# Reading the R66 face: a minibinder against a winged-helix domain

An arginine near the end of a target helix gives this site its character. It carries a positive charge, yet greasy side chains lie on either side of it, so a binder has to satisfy both. The target is an ArnR1-like winged helix-turn-helix domain-containing protein from Sulfolobaceae, and the binder is an 88-residue minibinder. Every effect on binding described here comes from a computed interface score, and every structure is a model; nothing has been measured.

Target sequence: MKFSAVNELHVVWGIALLDKKVRVSLDKIIALLTALNDKGDLPLSESRKIVGDKTSHPVIIRVLERLKVIERYKKGKSHYIKLTELGKKVIAAYHELDKSIFE

Starting binder sequence: QPPLTLETFAEILREAIENFKESGGSEEAVAAMEDIYTATIEVIENNPEDMSEKTYTLIFLKALLELLLIVAEEDDDDDDDWDDDWDD

Folding the sequences together gives this model.
């Protein structure tokens, strides 16, 4: 029995389990990082619209900040978020996954 | 179009763990992240010829998601000043 088939099942299972346990989803995180990569820095309020869920949005922002994938700053009266260098690496790695999935 | 490599995955995971330490992550949480890092690297290194690019990338995403889980579970759930940012 090949290891790769068993390992693919484990990876898919881990993604599903994460969605259930932490009330965040990978697709919402990726949507946010993709928007930051494509459009540049975003107002915090715009990032909430992208995530589309009031409950998970603050969790997603805080988790990404703790890992320094994004940073927050204030410009005038508004708070903004931006990708860090690590965040750029993460979304670049995801682009390689996206190409693999299209096969 | 360079393929994803173990060095690329390792660099991303390592940097994330170091950033969590810098942000005040507990030693217990950091140790759990390092266990995930080690387990992920061992899986990849022990099976290099059996990996498709899809499997390789999914293993990386699983590891990253596990780091995210540790951060979310350690998070102090006190809200900051979100009220001003949420409303008109």
């Amino acid at each position: 029995m090949k290891f790769s088939a068993v390992n693919e099942l484990h990876v898919v299972w881990g993604i599903a389990l994460l969605d259930k346990k932490v009330r965040v989803s990978l697709d919402k995180i990726i949507a946010l990082l993709t928007a930051l990569n494509d459009k540049g820095d975003l107002p915090l309020s715009e990032s909430r619209k992208i995530v589309g869920d009031k409950t998970s949005h603050p969790v997603i922002i805080r988790v990404l900040e703790r890992l320094k994938v994004i940073e927050r700053y204030k410009k005038g009266k508004s708070h903004y978020i931006k990708l860090t260098e690590l965040g750029k690496k993460v979304i670049a790695a995801y682009h390689e996954l996206d190409k693999s999935i299209f096969e | 179009q360079p393929p994803l490599t173990l060095e690329t995955f390792a660099e991303i995971l390592r940097e994330a763990i170091e950033n969590f330490k810098e942000s005040g992550g507990s030693e217990e949480a950091v140790a759990a992240m390092e266990d995930i890092y080690t387990a992920t690297i061992e899986v990849i290194e022990n099976n290099p010829e059996d990996m498709s690019e899809k499997t390789y990338t999914l293993i990386f995403l699983k590891a990253l998601l596990e780091l995210l889980l540790i951060v979310a579970e350690e998070d102090d759930d006190d809200d900051d000043d979100w009220d001003d940012d949420w409303d008109d």

The arginine is the target's R66. In the starting model, the binder's helix 1 reaches it through F20 and S23, and helix 3 through V71, E74 and D75. Further along helix 3, L65 faces the target's I15 and L26, while F60 and L61 meet A93 and Y94. The C-terminal loop places W82 and W86 around H57. Each mutant below is compared with the parent, the best design so far.

## Helix 1 beside R66 and K68

The first substitution is S23T, on binder helix 1. S23 hydrogen-bonds to the target's R66. The mutant is favored by the calculation, and T23 enters the parent. T23 now bonds to R66 through both its backbone and its side chain, and also rests against R66 and K68. The likely reason is threonine's extra methyl group, which adds nonpolar contact while the hydroxyl is kept.

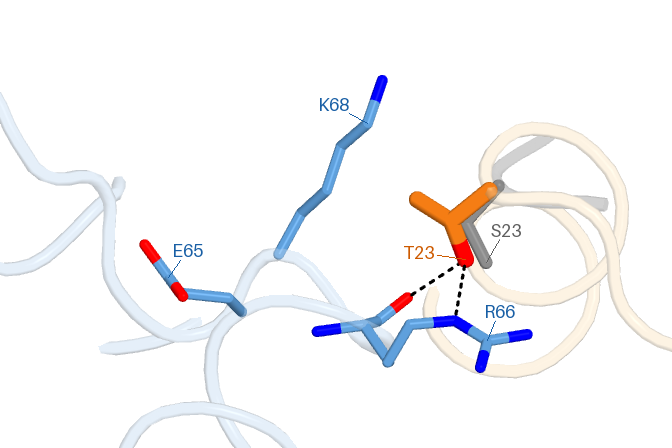
Close-up of S23T, with the old side chain in gray, the new one in orange and the target's E65, R66 and K68 in blue. In every panel, a dashed line is a polar contact in that particular model; only those that persist from model to model count as bonds in the text.

Next door, E22P replaces a glutamate that forms a salt bridge with the target's K68. Predicted binding is weaker, so E22 stays. P22 has no steady contact with the target, and T23 loses its side-chain hydrogen bond to the backbone of R66. Losing a negative charge opposite a lysine probably costs binding, and proline also tends to disturb a helix.

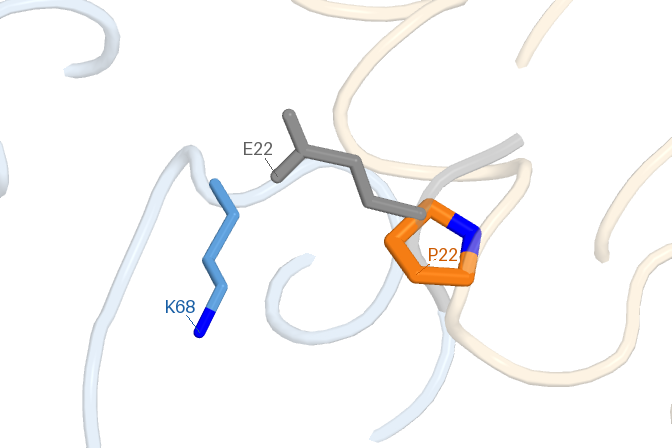
Close-up of E22P, with the target's K68.

N46S lies on binder helix 2, where N46 has no steady contact with the target. This substitution is predicted to be neutral, and the parent keeps N46. S46 makes no steady contact either, which fits a position away from the interface.

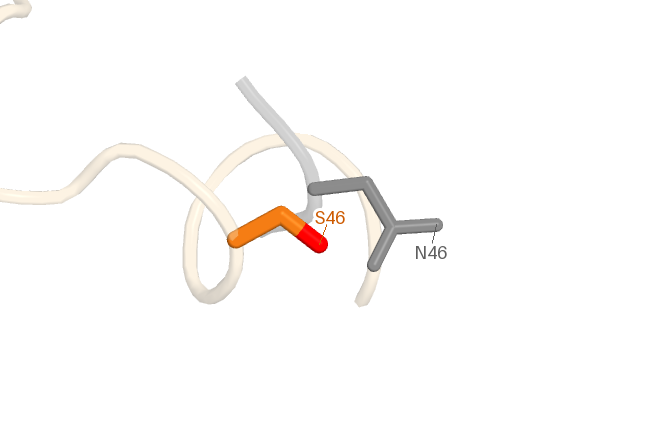
Close-up of N46S, with no target residue close enough to be drawn.

## Helix 3 beside V63, helix 1 beside L86

The next mutant combines two helix 3 substitutions, L68I and D76L. L68 lies against the target's V63, while D76 has no steady contact. Together they are predicted to stabilize the complex, and both are carried forward. I68 keeps its contact with V63, and L76 now covers V22. Swapping a charge for a greasy side chain beside a valine may explain the gain, though the pair doesn't show how much each change contributes.

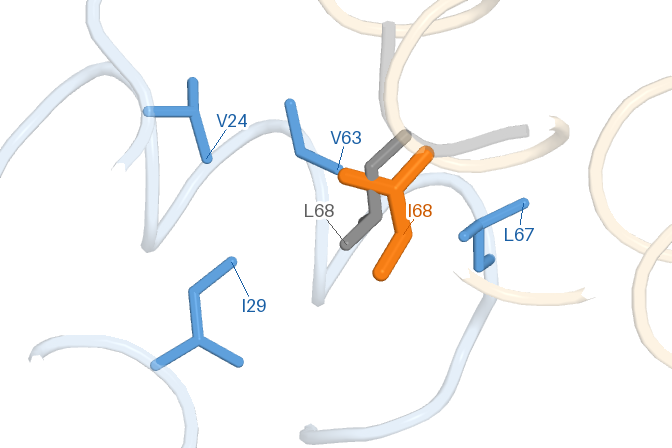
Close-up of L68I, with the target's V24, I29, V63 and L67.

I12L and E73I come as another pair. On helix 1, I12 sits against the target's L86 and K89; on helix 3, E73 lies along V22. The calculation strongly disfavors this mutant, and neither change is kept. L12 retains K89 but loses L86, and I73 only grazes V22. Poorer packing at both places is a plausible cause, but the two effects can't be separated.

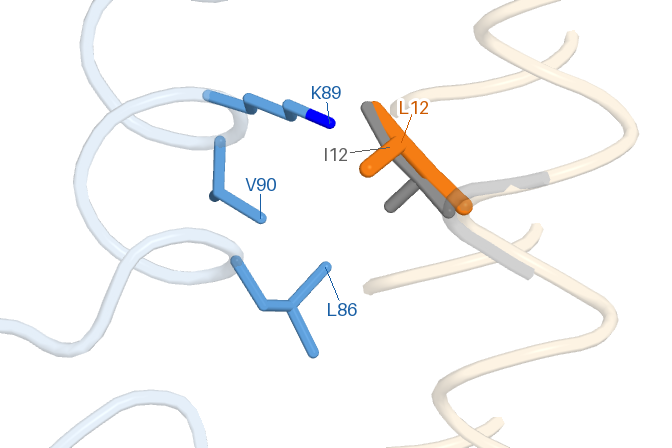
Close-up of I12L, with the target's L86, K89 and V90.

A16R is a single substitution on helix 1, where the small A16 lightly touches the target's L67 and L86. It is predicted to be highly deleterious, and A16 stays. The model finds no settled position for R16. A long, charged side chain probably fits poorly against two leucines.

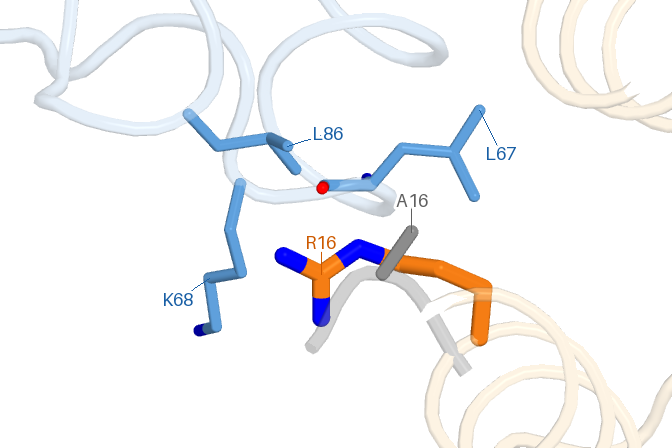
Close-up of A16R, with the target's L67, K68 and L86.

## The A93 to L97 stretch, and R66 again

T57L is on binder helix 3, where T57 rests against the target's A93 and L97. Predicted binding is essentially unchanged, and T57 remains in the parent. L57 keeps L97 and trades A93 for E96. One contact for another may be why little changes.

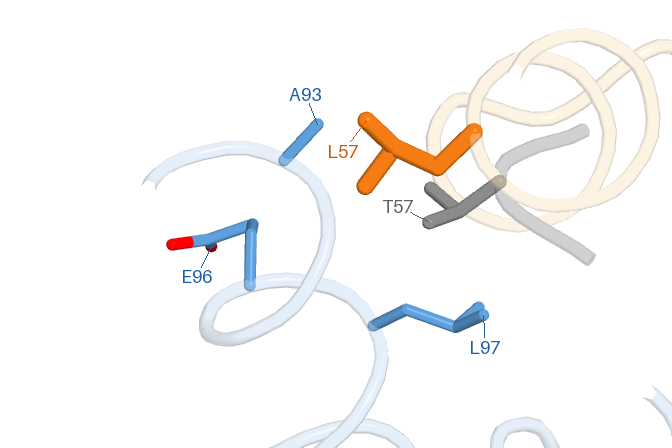
Close-up of T57L, with the target's A93, E96 and L97.

T23S and T57Q are tried together. T23 bonds to R66 through its backbone and side chain, and T57 again touches A93 and L97. The pair is predicted to destabilize the complex, so neither is adopted. S23 keeps only a side-chain hydrogen bond to the R66 side chain and some packing there. Q57 leans on E96, and its side chain bonds to the backbone of L97. Elsewhere, E22 loses its salt bridge with K68 and A72 its contact with V22. The thinner contact with R66 is a likely contributor, but this pair alone can't assign the loss.

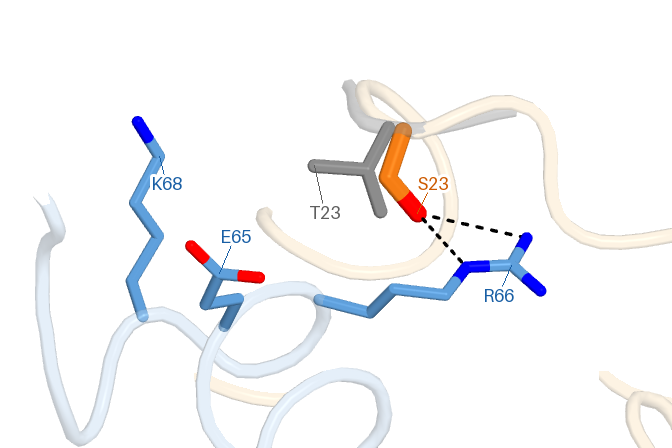
Close-up of T23S, with the target's E65, R66 and K68.

## The L9, L26 and I30 pocket, and the loop by S78

L65F and D75I both change helix 3. L65 lies against the target's L26, and D75 forms a salt bridge with R66. The calculation favors this mutant, and both substitutions join the parent. F65 spreads over L9, I15, L26 and I30, while I75 gives up the salt bridge to sit against R62 and V63. The added nonpolar contact probably outweighs the lost charge pairing, though the two contributions remain mixed.

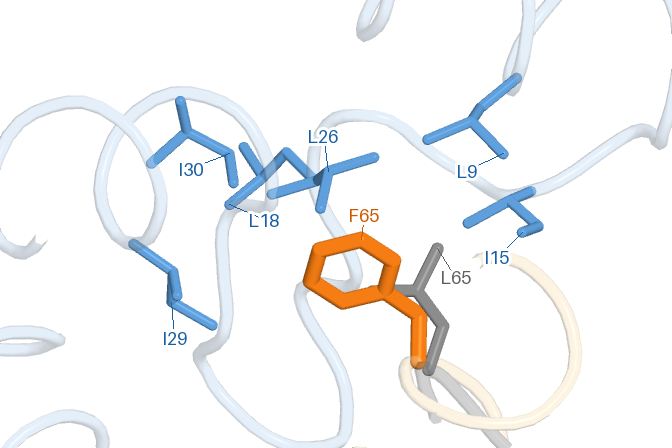
Close-up of L65F, with the target's L9, I15, L18, L26, I29 and I30.

F20H and D87M follow. F20 on helix 1 rests against R66; D87, in the C-terminal loop, touches S78 and hydrogen-bonds to the backbone of H79. This mutant is predicted to bind more weakly, and the parent is unchanged. H20 still lies against R66, but M87 moves to L44 and the bond to H79 is gone. T23 loses two of its hydrogen bonds to R66, and E74 loses its salt bridge there. Fewer polar contacts may account for the result, with no way to divide it between the substitutions.

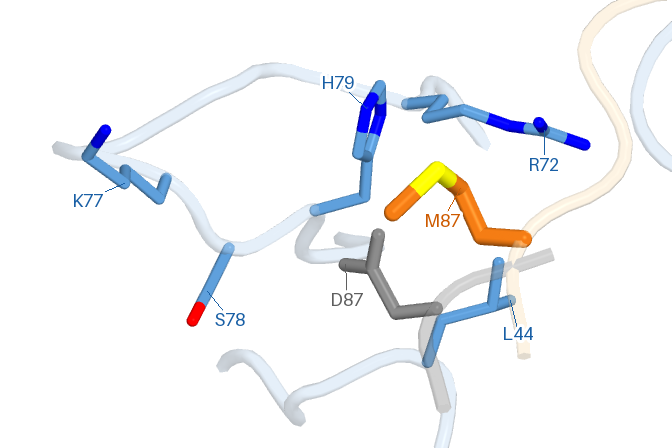
Close-up of D87M, with the target's L44, R72, K77, S78 and H79.

P2S and A16L change the N-terminal loop and helix 1. P2 has no steady contact with the target, and A16 lightly touches L67 and L86. The calculation sees no clear difference, and neither substitution is kept. S2 just reaches E96, and L16 sits more firmly against both leucines, while I12 loses L86 and L58 loses L97. These gains and losses may cancel.

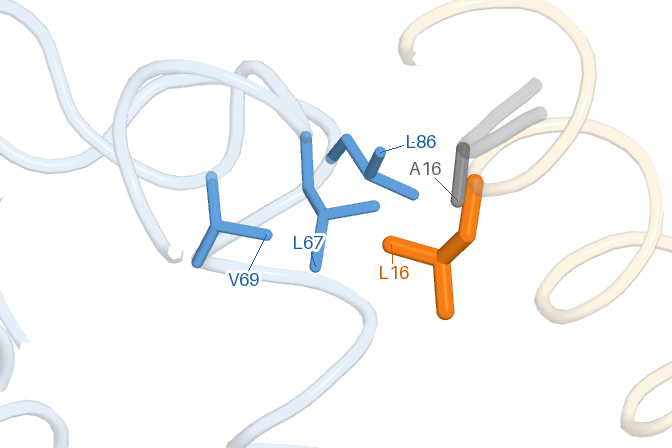
Close-up of A16L, with the target's L67, V69 and L86.

L4F and T57L meet the same stretch of the target. L4 lies against A93 and E96, and T57 against L97. The pair is predicted to be neutral and isn't carried forward. F4 adds A92, and L57 adds A93 and E96. The contacts don't explain why this wider coverage brings no predicted gain.

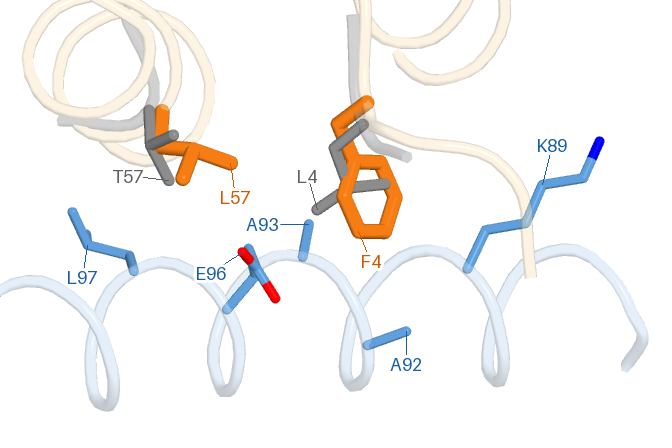
Close-up of L4F and T57L, with the target's K89, A92, A93, E96 and L97.

## Along helix 3, from L97 to V22

I68D and L76I are both on helix 3. I68 sits against the target's I29 and V63, and L76 against V22 and R23. Predicted binding is weaker, so I68 and L76 remain. D68 is still modelled beside I29 and V63, and I76 keeps V22 but loses R23. A negative charge is an unlikely match for I29 and V63, although L76I may also contribute.

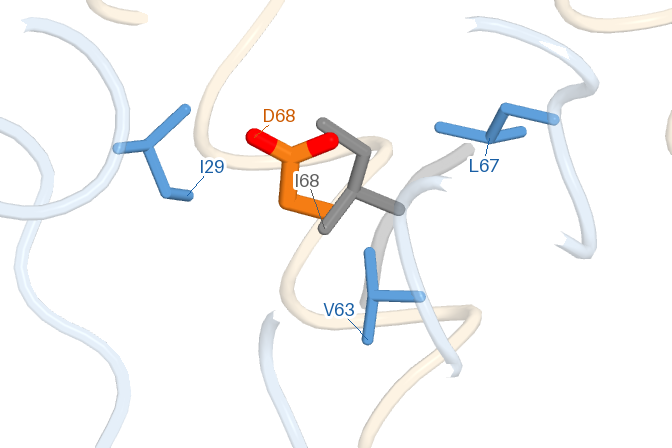
Close-up of I68D, with the target's I29, V63 and L67.

In the next mutant, T57K and L64W alter two more helix 3 positions. T57 touches L97, and L64 touches V90. The substitutions are predicted to be neutral together, and the parent keeps T57 and L64. K57 adds contact and a hydrogen bond with S100; W64 reaches V69 and Y94 and bonds to Y94. Meanwhile L58 moves from L9 and L97 to I101, which may offset the new contacts.

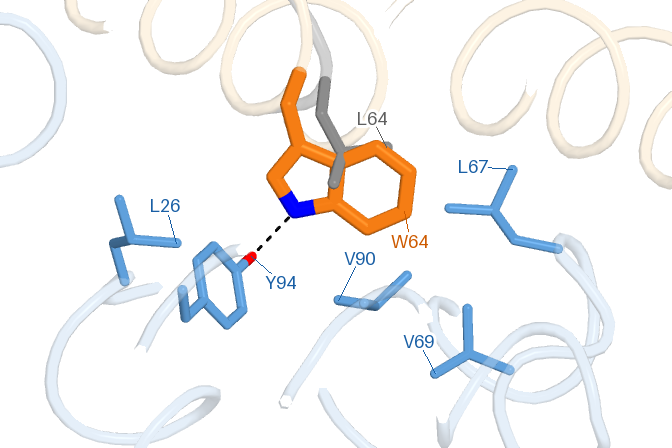
Close-up of L64W, with the target's L26, L67, V69, V90 and Y94.

F65D tests the pocket position alone. F65 lies against L9, I15, L26 and I30. The calculation finds little difference, and F65 stays. D65 touches only L26, while I59 gains L9 and E66 gains L17. The contacts don't readily explain how an aspartate is tolerated here.

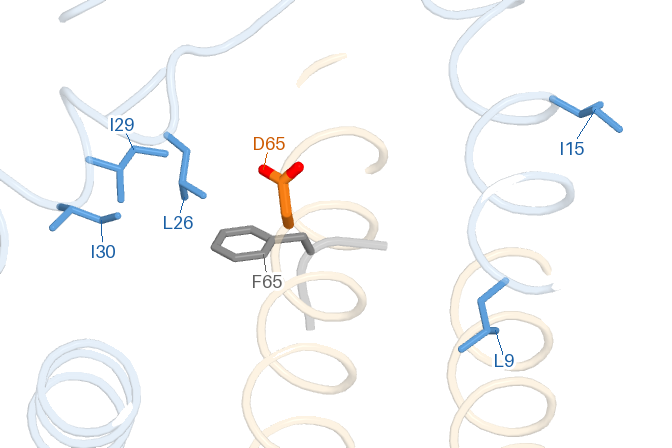
Close-up of F65D, with the target's L9, I15, L26, I29 and I30.

T23S now appears on its own. T23 bonds to R66 through its backbone and side chain and rests against R66 and K68. The substitution is predicted to be deleterious, so T23 is retained. S23 keeps its side-chain hydrogen bonds to R66 but loses the backbone bond and the contact with K68. The missing methyl group is the simplest explanation.

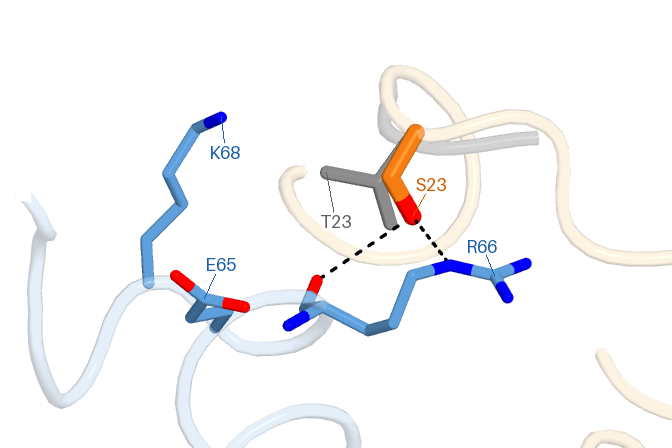
Close-up of T23S, with the target's E65, R66 and K68.

I75A is another single substitution, at a helix 3 residue that lies against R62 and V63. It is disfavored by the calculation, and I75 stays. A75 makes no steady contact, and W86 in the loop loses P58 and I61. Alanine is probably too small to cover this patch.

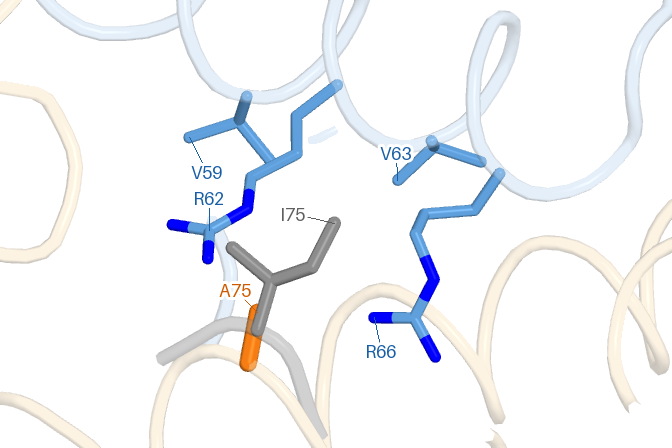
Close-up of I75A, with the target's V59, R62, V63 and R66.

L64I and I68L reshape two greasy helix 3 side chains. L64 touches V90; I68 touches I29 and V63. Together they are predicted to weaken binding, and neither is kept. I64 has only slight contact with V90, and L68 gives up I29 for L67. Side-chain shape seems to matter here as well as greasiness, but the pair leaves open which change matters more.

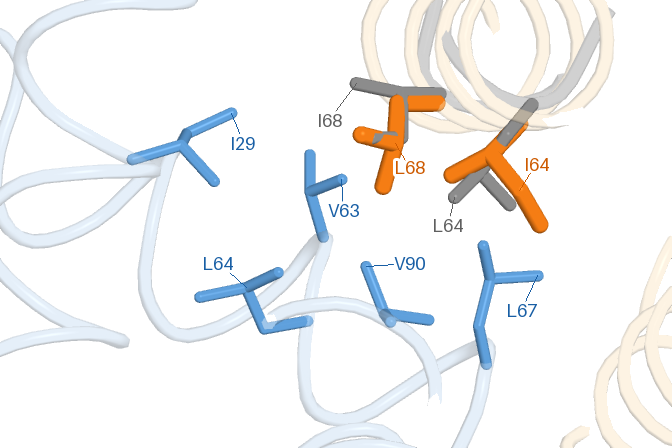
Close-up of I68L and L64I, with the target's I29, V63, L64, L67 and V90.

V71I and A72Y sit side by side on helix 3. V71 lies against V63, R66 and L67, and A72 against V22. The mutant is predicted to destabilize the complex, leaving the parent as it was. I71 keeps the same contacts. Y72 reaches L17, K20, V24 and V59, and its side chain bonds to the backbone of V22, while I68 loses I29. The contacts don't fully explain the loss; tyrosine's bulk may be part of it.

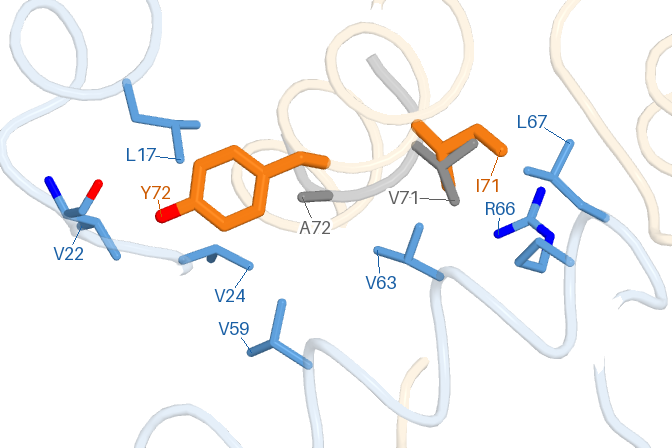
Close-up of A72Y and V71I, with the target's L17, V22, V24, V59, V63, R66 and L67.

## The resulting complex

The best design carries S23T, L65F, L68I, D75I and D76L, and its predicted binding is far stronger than that of the starting design.

Final binder sequence: QPPLTLETFAEILREAIENFKETGGSEEAVAAMEDIYTATIEVIENNPEDMSEKTYTLIFLKALFELILIVAEEILDDDDDWDDDWDD

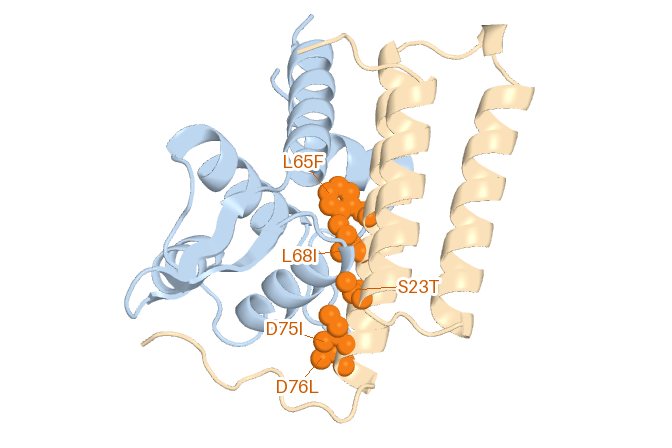
The whole final complex, with the target in pale blue, the binder in pale orange, and the side chains that differ from the start as orange spheres.

## What this target wants from a binder

The predictions favor a binder that treats R66 and its neighbors as a mixed surface. At binder position 23, threonine is preferred to serine, and the single reversal supports this directly. At position 22, glutamate suits K68 better than proline does.

Helix 3 needs nonpolar side chains toward V63 and V22. Position 75 calls for one large enough to cover R62 and V63: isoleucine outperforms alanine there, while its advantage over aspartate was seen only alongside L65F. Isoleucine at 68 and leucine at 76 look favorable, but every test of either position involved a second substitution. Position 72 may prefer to stay small, with the same caution.

Some positions are more forgiving. Position 57 accepts leucine, and lysine was neutral alongside L64W. Position 65 tolerates even aspartate, so filling the pocket by L26 isn't clearly what drives the improvement. Position 16 seems to accept leucine but not arginine.

The predictions advise against a long charged side chain facing L67 and L86, and against trimming the residue over R62 and V63. They also suggest caution about placing a charge beside I29 and V63, or disturbing I12, E73, F20 and D87, whose individual roles remain unresolved. Above all, more contacts don't guarantee stronger predicted binding: broad new contacts at positions 4, 64 and 72 brought no predicted gain.